# Side-chain swaps in a minibinder against a Tat pathway signal protein

The target is a Tat pathway signal protein from Rhodobacterales.

Target sequence: MAPATARAETGGLTVELNKFEEIDGGGCRAFFLFRNQTDTSFEGFQMSLAILDGNGVIDRLLSIDAAPLPVARTTLKLFEIPDTSCANISEILLHELTSCKPQNEDEMDCFPILDLNSRANAALVK

Starting binder: EVELIEEFEIPFSEESLKKLRKKFRVYERDNRYLLLGLNAEEGPYRYYYFFYIPKGSKKAKVKIFRRRRKKQ

A model of the two together, with the target as the first chain:
């Protein structure tokens, strides 16, 4: 079964965990791509991410600001997760969006229109 | 900005799970474990409660995180 662009009817914002990179001295650098296929730019976009270790236990919770997300563009954001190796991260759970603000509009609930994927060894899920 | 403030274990049962499913978001992970989450705000802080229960366990490991609420 191939998911078609028709599934994007409930999406339009894609967050991709593209790459992990081990940091010399400790830590894990995560490369996130944010693809905005909606008809608006977002001037606010903030995520709460739970980092799960190899046993599935939450190691920490991070608040990540990825704004702005220009309309029809893909943006790259790098985030460093201190005091862990990338190999110890089994999953990143997008627990909530604490902000999703379209340009010139009030905050909206973007959680339902998020599509998540990962090209790293850890899953990215909601 | 987000900090772990408490970590402890409590007794856990299938009966308590039925009650918790009414308030907590349940993140089921295969047949290995259950993860439950609840957010709450109090004063200047937003709190994040997570329960972790390995399959077959009669105990839940609880972690509580908090961050300052964003004010405009």

All structures and outcomes here are computed, and none has been checked by experiment.

## Step 1

What does Arg29→Phe + Tyr33→His + Tyr52→Phe + Lys63→His do to the binder? Arg29 forms a salt bridge with target Glu91, and Tyr33 rests on target Gly56. Tyr52 and Lys63 hydrogen-bond to the target backbone at Asn55 and Ile58, respectively.

The variant ranks lower, and the model cannot place it reliably. Removing several polar anchors at once is a plausible cause, though no single swap can be blamed.

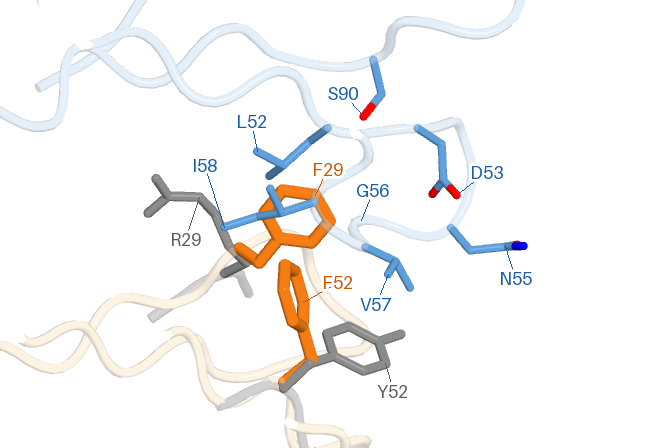
Arg29→Phe and Tyr52→Phe overlaid on the earlier pose near target Asn55, Gly56 and Val57, with old side chains gray, new ones orange and target residues blue. In every panel, a dashed line is a polar contact in that particular model; the description keeps to bonds found in a majority of the models.

## Step 2

Binder Tyr48 lies against target Leu61, His95 and Glu96, and hydrogen-bonds to Glu96. How does Tyr48→Met fare?

The calculation disfavors it and finds no dependable binding arrangement. Methionine offers neither the ring nor the hydroxyl, which may matter in this version of the interface. The starting design stays.

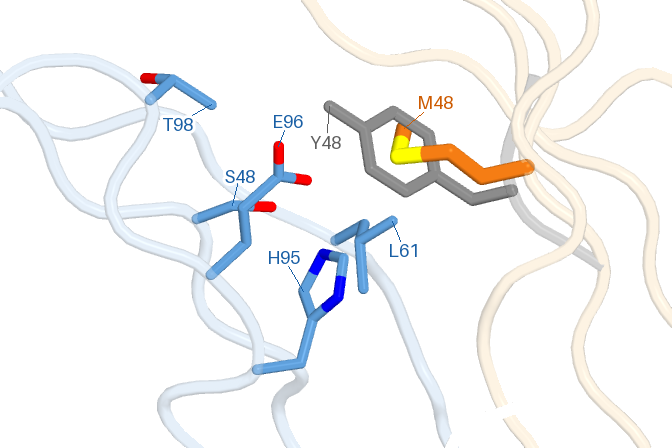
Tyr48→Met near target Leu61, His95 and Glu96.

## Step 3

Binder Arg32 and Lys61 have no lasting contact with the target, while Arg67 grazes target Glu96 and Thr98. What follows from Arg32→Trp + Lys61→Leu + Arg67→Leu?

The result is a large predicted gain, and all three swaps carry forward. Trp32 lies against target Asn55 and Gly56, while binder Leu61 and Leu67 brush target Val57 and Ser63, respectively. Binder Phe50 trades target Leu61 and His95 for Val57. A flat ring suits the exposed backbone around a glycine, so Trp32 may contribute, but its effect is not isolated.

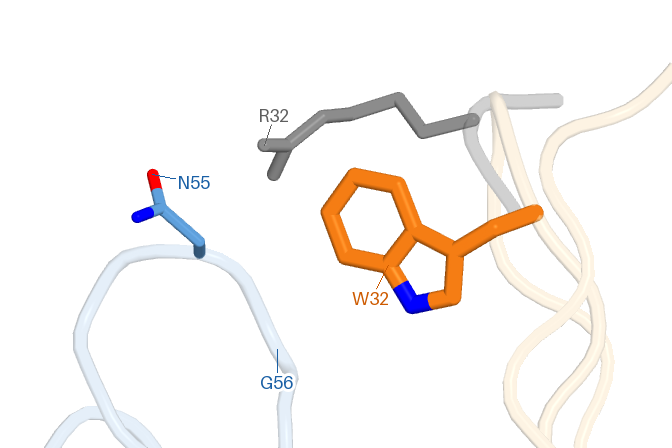
Arg32→Trp beside target Asn55 and Gly56, with the old binder overlaid on the new pose.

## Step 4

What about Ser13→Thr + Ala40→Glu + Leu61→Lys + Lys71→Arg? Of these binder residues, only Leu61 reaches the target, lightly, at Val57.

This design ranks far lower. None of the new side chains holds a steady contact. Undoing Leu61 may cost some nonpolar cover beside target Val57, but so small a contact change does not explain the size of the drop.

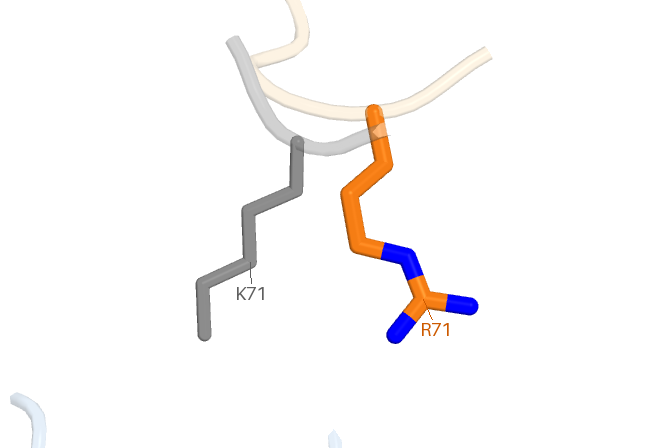
Lys71→Arg, with the old binder overlaid on the new pose and no target residue near enough to draw.

## Step 5

Binder Leu36 sits against target His95, and binder Leu61 and Leu67 skim target Val57 and Ser63. Does Leu36→Arg + Leu61→Ile + Leu67→Val help or hurt?

By the model, the variant is much less likely to bind, and its position is uncertain. Arginine may be too long and charged for the space beside target His95, although the two branched replacements could also be responsible.

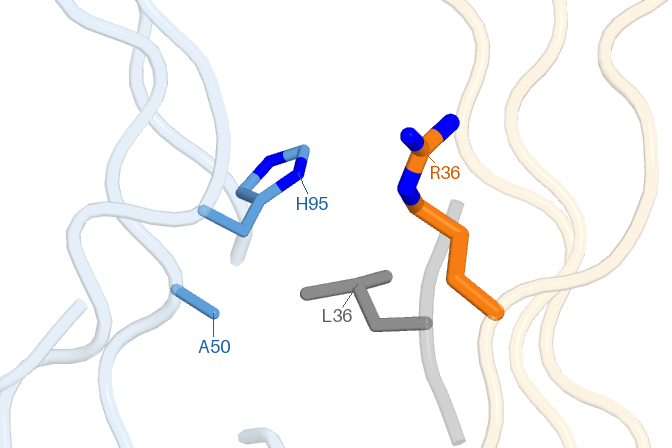
Leu36→Arg overlaid on the earlier pose near target Ala50 and His95.

## Step 6

How does Leu34→Lys + Tyr48→Phe + Lys63→Arg + Lys71→His compare with the best design so far? Leu34 grazes target Leu52 and Gly56. Tyr48 meets target Leu61 and His95 and hydrogen-bonds to Glu96. Lys63 bonds to the backbone of target Ile58, and Lys71 has no regular partner.

It is strongly disfavored by the calculation, with no trustworthy pose. Possible costs include a charge near target Leu52, the missing hydroxyl at binder position 48 and altered geometry at 63.

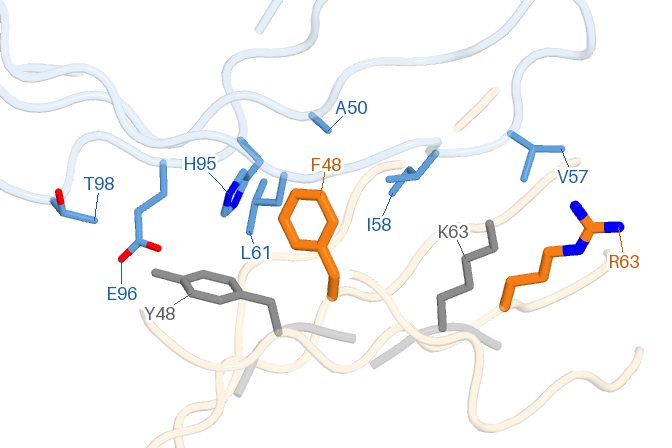
Tyr48→Phe and Lys63→Arg near target Ile58, Leu61, His95 and Glu96.

## Step 7

Binder Arg25 touches target Phe111, Tyr27 touches Leu93 and Lys126, Leu36 touches His95, and Phe50 touches Val57 and Ile58. What is the effect of Arg25→Ala + Tyr27→Phe + Leu36→Lys + Phe50→Met?

A large predicted loss follows, and the model settles on no clear complex. As in step 5, a positive charge replaces Leu36, and here the ring at 50 goes too. Either could weaken the nonpolar center of the interface.

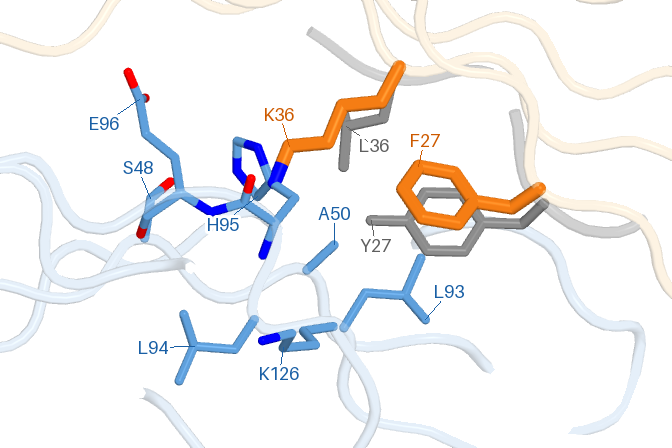
Tyr27→Phe and Leu36→Lys overlaid on the earlier pose near target Leu93, His95 and Lys126.

## Step 8

Where does Leu4→Phe + Tyr48→Glu + Ile53→Val + Leu67→Arg rank? Binder Leu4 and Ile53 make no sustained target contact. Tyr48 still meets target Leu61, His95 and Glu96, and Leu67 brushes target Ser63.

It ranks higher and becomes the best design so far. Phe4 and Val53 also lack target partners, while Arg67 hydrogen-bonds to target Ser48. Binder Trp32 gains target Leu52 and a backbone bond to Asn55, and Arg25 bonds to the backbone of target His95. These contacts may outweigh placing Glu48 near the like charge of target Glu96. The contacts give no reason to credit the glutamate itself.

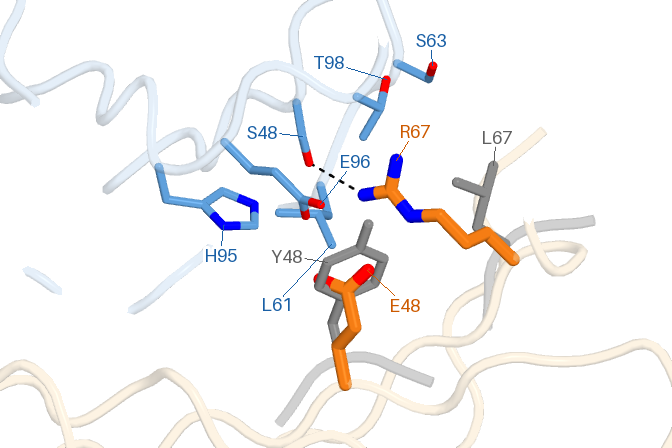
Tyr48→Glu and Leu67→Arg near target Ser48, His95 and Glu96.

## Step 9

Binder Ser16 has no target partner, and Tyr27 meets target Leu93 and Lys126. Trp32 and Tyr52 both lie on target Gly56 and bond to the Asn55 backbone. What does Ser16→Lys + Tyr27→Phe + Trp32→Phe + Tyr52→Ser change?

The ranking is about level, so the swaps are not kept. Lys16 remains unpaired. Phe27 reaches target Leu52, Glu91, Leu93 and Val125, Phe32 covers Asn55 and Gly56, and Ser52 bonds to the Gly56 backbone. New contacts seem to offset lost ones, suggesting some freedom at these positions.

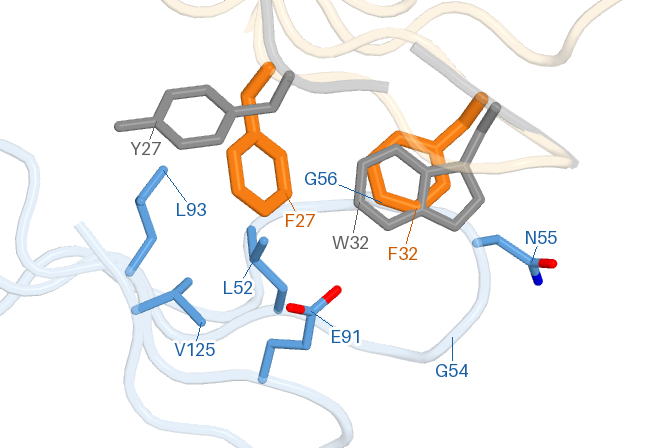
Trp32→Phe and Tyr27→Phe near target Leu52, Asn55, Gly56 and Leu93.

## Step 10

What happens with Val2→Ile + Arg29→Ile + Leu61→Ile + Arg67→Gln? Val2 rests on target Leu61, Arg29 pairs with target Glu91, binder Leu61 skims target Val57, and Arg67 bonds to target Ser48.

The set is predicted to diminish binding sharply, and no reliable pose emerges. Isoleucine cannot make the salt bridge at 29, a likely cost. Ile61, also present in step 5, is another suspect.

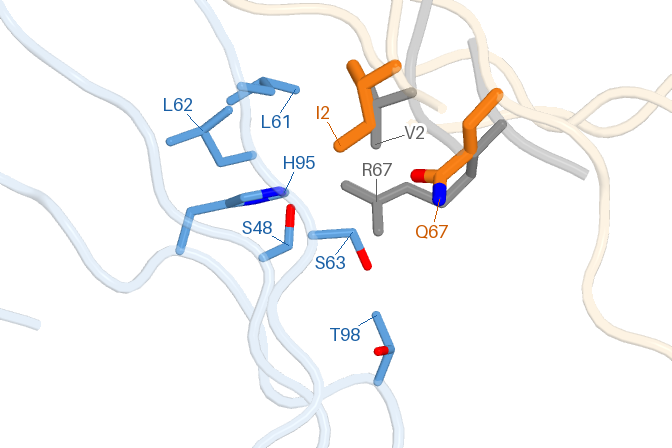
Val2→Ile and Arg67→Gln near target Ser48, Leu61 and Ser63.

## Step 11

Binder Lys63 lies along target Ile58 and hydrogen-bonds to its backbone. What does Lys63→Tyr do alone?

It ranks far lower. Tyr63 still touches target Ile58 but loses the hydrogen bond, and binder Lys70 loses contact with target Thr98. Lysine's flexible chain and terminal amine probably suit this backbone site particularly well, consistent with the histidine and arginine variants in steps 1 and 6.

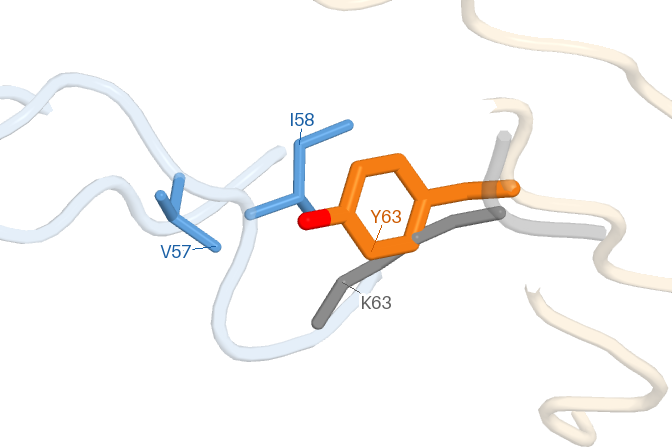
Lys63→Tyr beside target Val57 and Ile58.

## Step 12

How does the model judge Arg29→Glu + Glu48→Asn + Phe65→Ser? Arg29 pairs with target Glu91, Glu48 sits near target Glu96, and Phe65 covers target Ile58, Arg60 and Leu61.

It rates the variant far less likely to bind and cannot position it with confidence. Asn48 removes a like-charge pairing, but Glu29 could create another with target Glu91. Serine is also probably too small and polar to replace the ring at 65.

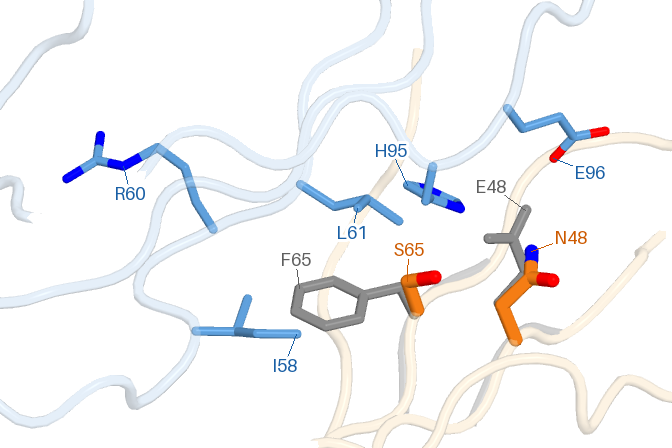
Phe65→Ser and Glu48→Asn overlaid on the earlier pose near target Ile58, Arg60, Leu61 and Glu96.

## Step 13

Binder Leu34 contacts target Ile58, Glu48 remains near target Glu96, and Arg67 bonds to target Ser48. What comes of Leu34→Tyr + Glu48→Ile + Arg67→His?

The predicted loss is large. Tyr34 reaches target Leu52 and Leu93 and bonds to Glu91, Ile48 meets target Leu61 and His95, and His67 only grazes target Thr98. Meanwhile, the hydrogen bonds gained in step 8 by binder positions 25, 32 and 67 disappear, as does Trp32's contact with target Leu52. The bulkier Tyr34 may displace Trp32, making the new contacts a poor trade.

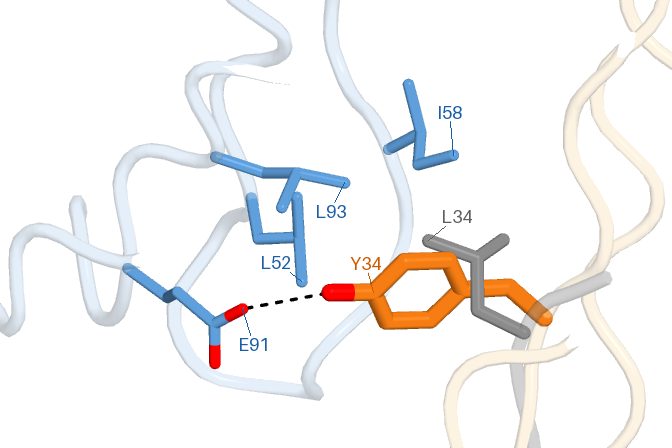
Leu34→Tyr among target Leu52, Ile58, Glu91 and Leu93.

## Step 14

How does Tyr27→Thr + Arg29→Glu + Trp32→Met fare? Tyr27 rests on target Leu93 and Lys126, Arg29 pairs with Glu91, and Trp32 spans Leu52, Asn55 and Gly56.

The calculation strongly disfavors it, leaving its placement unresolved. Step 9 kept rings at 27 and 32 and held level. Losing both rings may therefore matter, as may the charge reversal opposite target Glu91.

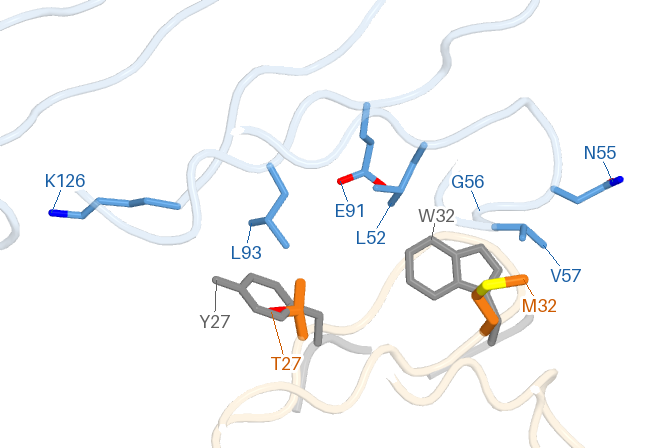
Trp32→Met and Tyr27→Thr overlaid on the earlier pose near target Leu52, Gly56 and Leu93.

## Step 15

Binder Arg25 lies against target His95 and hydrogen-bonds to its backbone. What does Arg25→Val do?

The swap is predicted to boost binding and is kept. Val25 has no lasting target contact, so the contacts do not explain the gain. Valine's preference for strands may steady the binder's sheet. Alanine, tried among other swaps in step 7, lacks that preference.

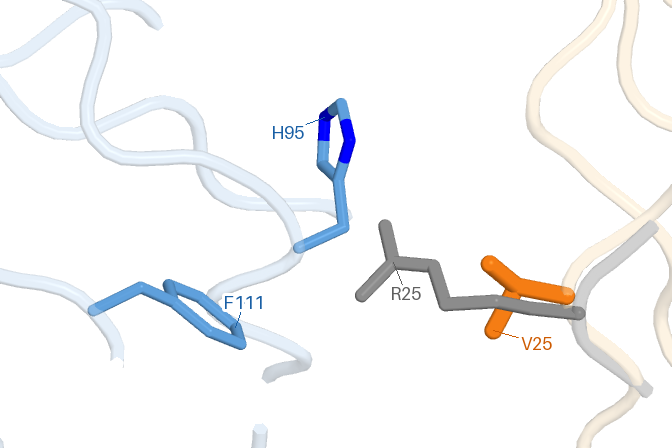
Arg25→Val near target His95 and Phe111.

## Step 16

Binder Leu36 brushes target Leu93 and His95, Glu48 neighbors target Glu96, and Phe50 covers target Ile58, Leu61 and His95. What does Leu36→Trp + Glu48→Val + Phe50→Asp bring?

This variant ranks much lower, with no dependable pose. Aspartate would put a charge against a largely nonpolar patch, and tryptophan may crowd position 36. The role of Val48 cannot be separated from theirs.

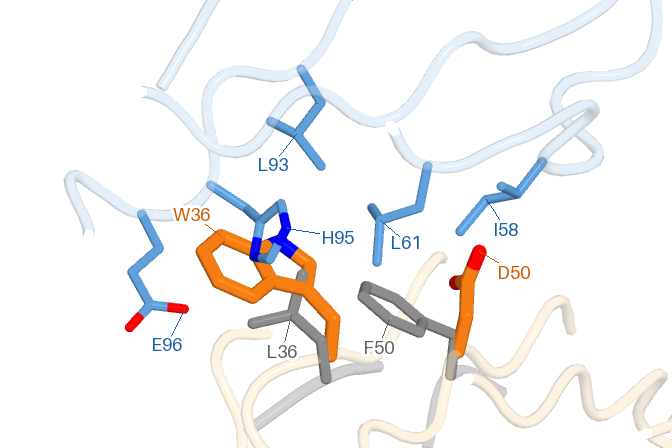
Leu36→Trp and Phe50→Asp overlaid on the earlier pose near target Ile58, Leu61, Leu93 and His95.

## The resulting design

The best design overall comes from step 15. It ranks far above the start and has a confidently predicted interface. It carries Leu4→Phe + Arg25→Val + Arg32→Trp + Tyr48→Glu + Ile53→Val + Lys61→Leu, with the original Arg67 restored.

Final binder: EVEFIEEFEIPFSEESLKKLRKKFVVYERDNWYLLLGLNAEEGPYRYEYFFYVPKGSKKALVKIFRRRRKKQ

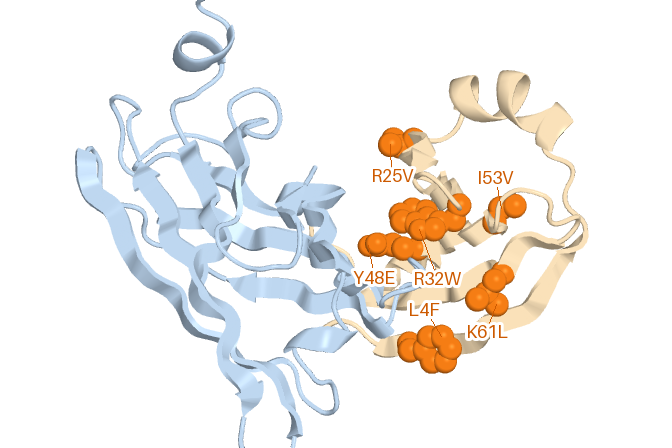
The whole final complex, with the target pale blue, the binder pale orange and side chains that differ from the start as orange spheres.

## What this target wants

The predictions favor a binder sheet that covers target Ile58, Leu61 and His95 with nonpolar side chains, here Phe50 and Phe65, assisted by Leu34 and Val2. They also favor rings at binder position 27, against target Leu93, and at 32, against the target's Asn55–Gly56 loop. Binder Tyr52 bonds to that loop's backbone, though serine serves in one combination.

Polar contacts surround this center. Binder Lys63, bonded to the backbone of target Ile58, has the most direct support. Arg29 and Arg46 pair with target Glu91 and Glu96, although Arg46 is never varied. Arg67 bonds to target Ser48, and Lys70 to the Thr98 backbone. At binder position 25, valine is favored over arginine despite making no steady contact.

The calculations argue against tyrosine at binder position 63 and, in the starting design, methionine at 48. Glu48 is tolerated near target Glu96, but its benefit is unproven. From combined swaps alone, they also caution against removing Arg29, replacing Leu61, putting charge or bulk at 34 or 36, and giving up the rings at 50 and 65.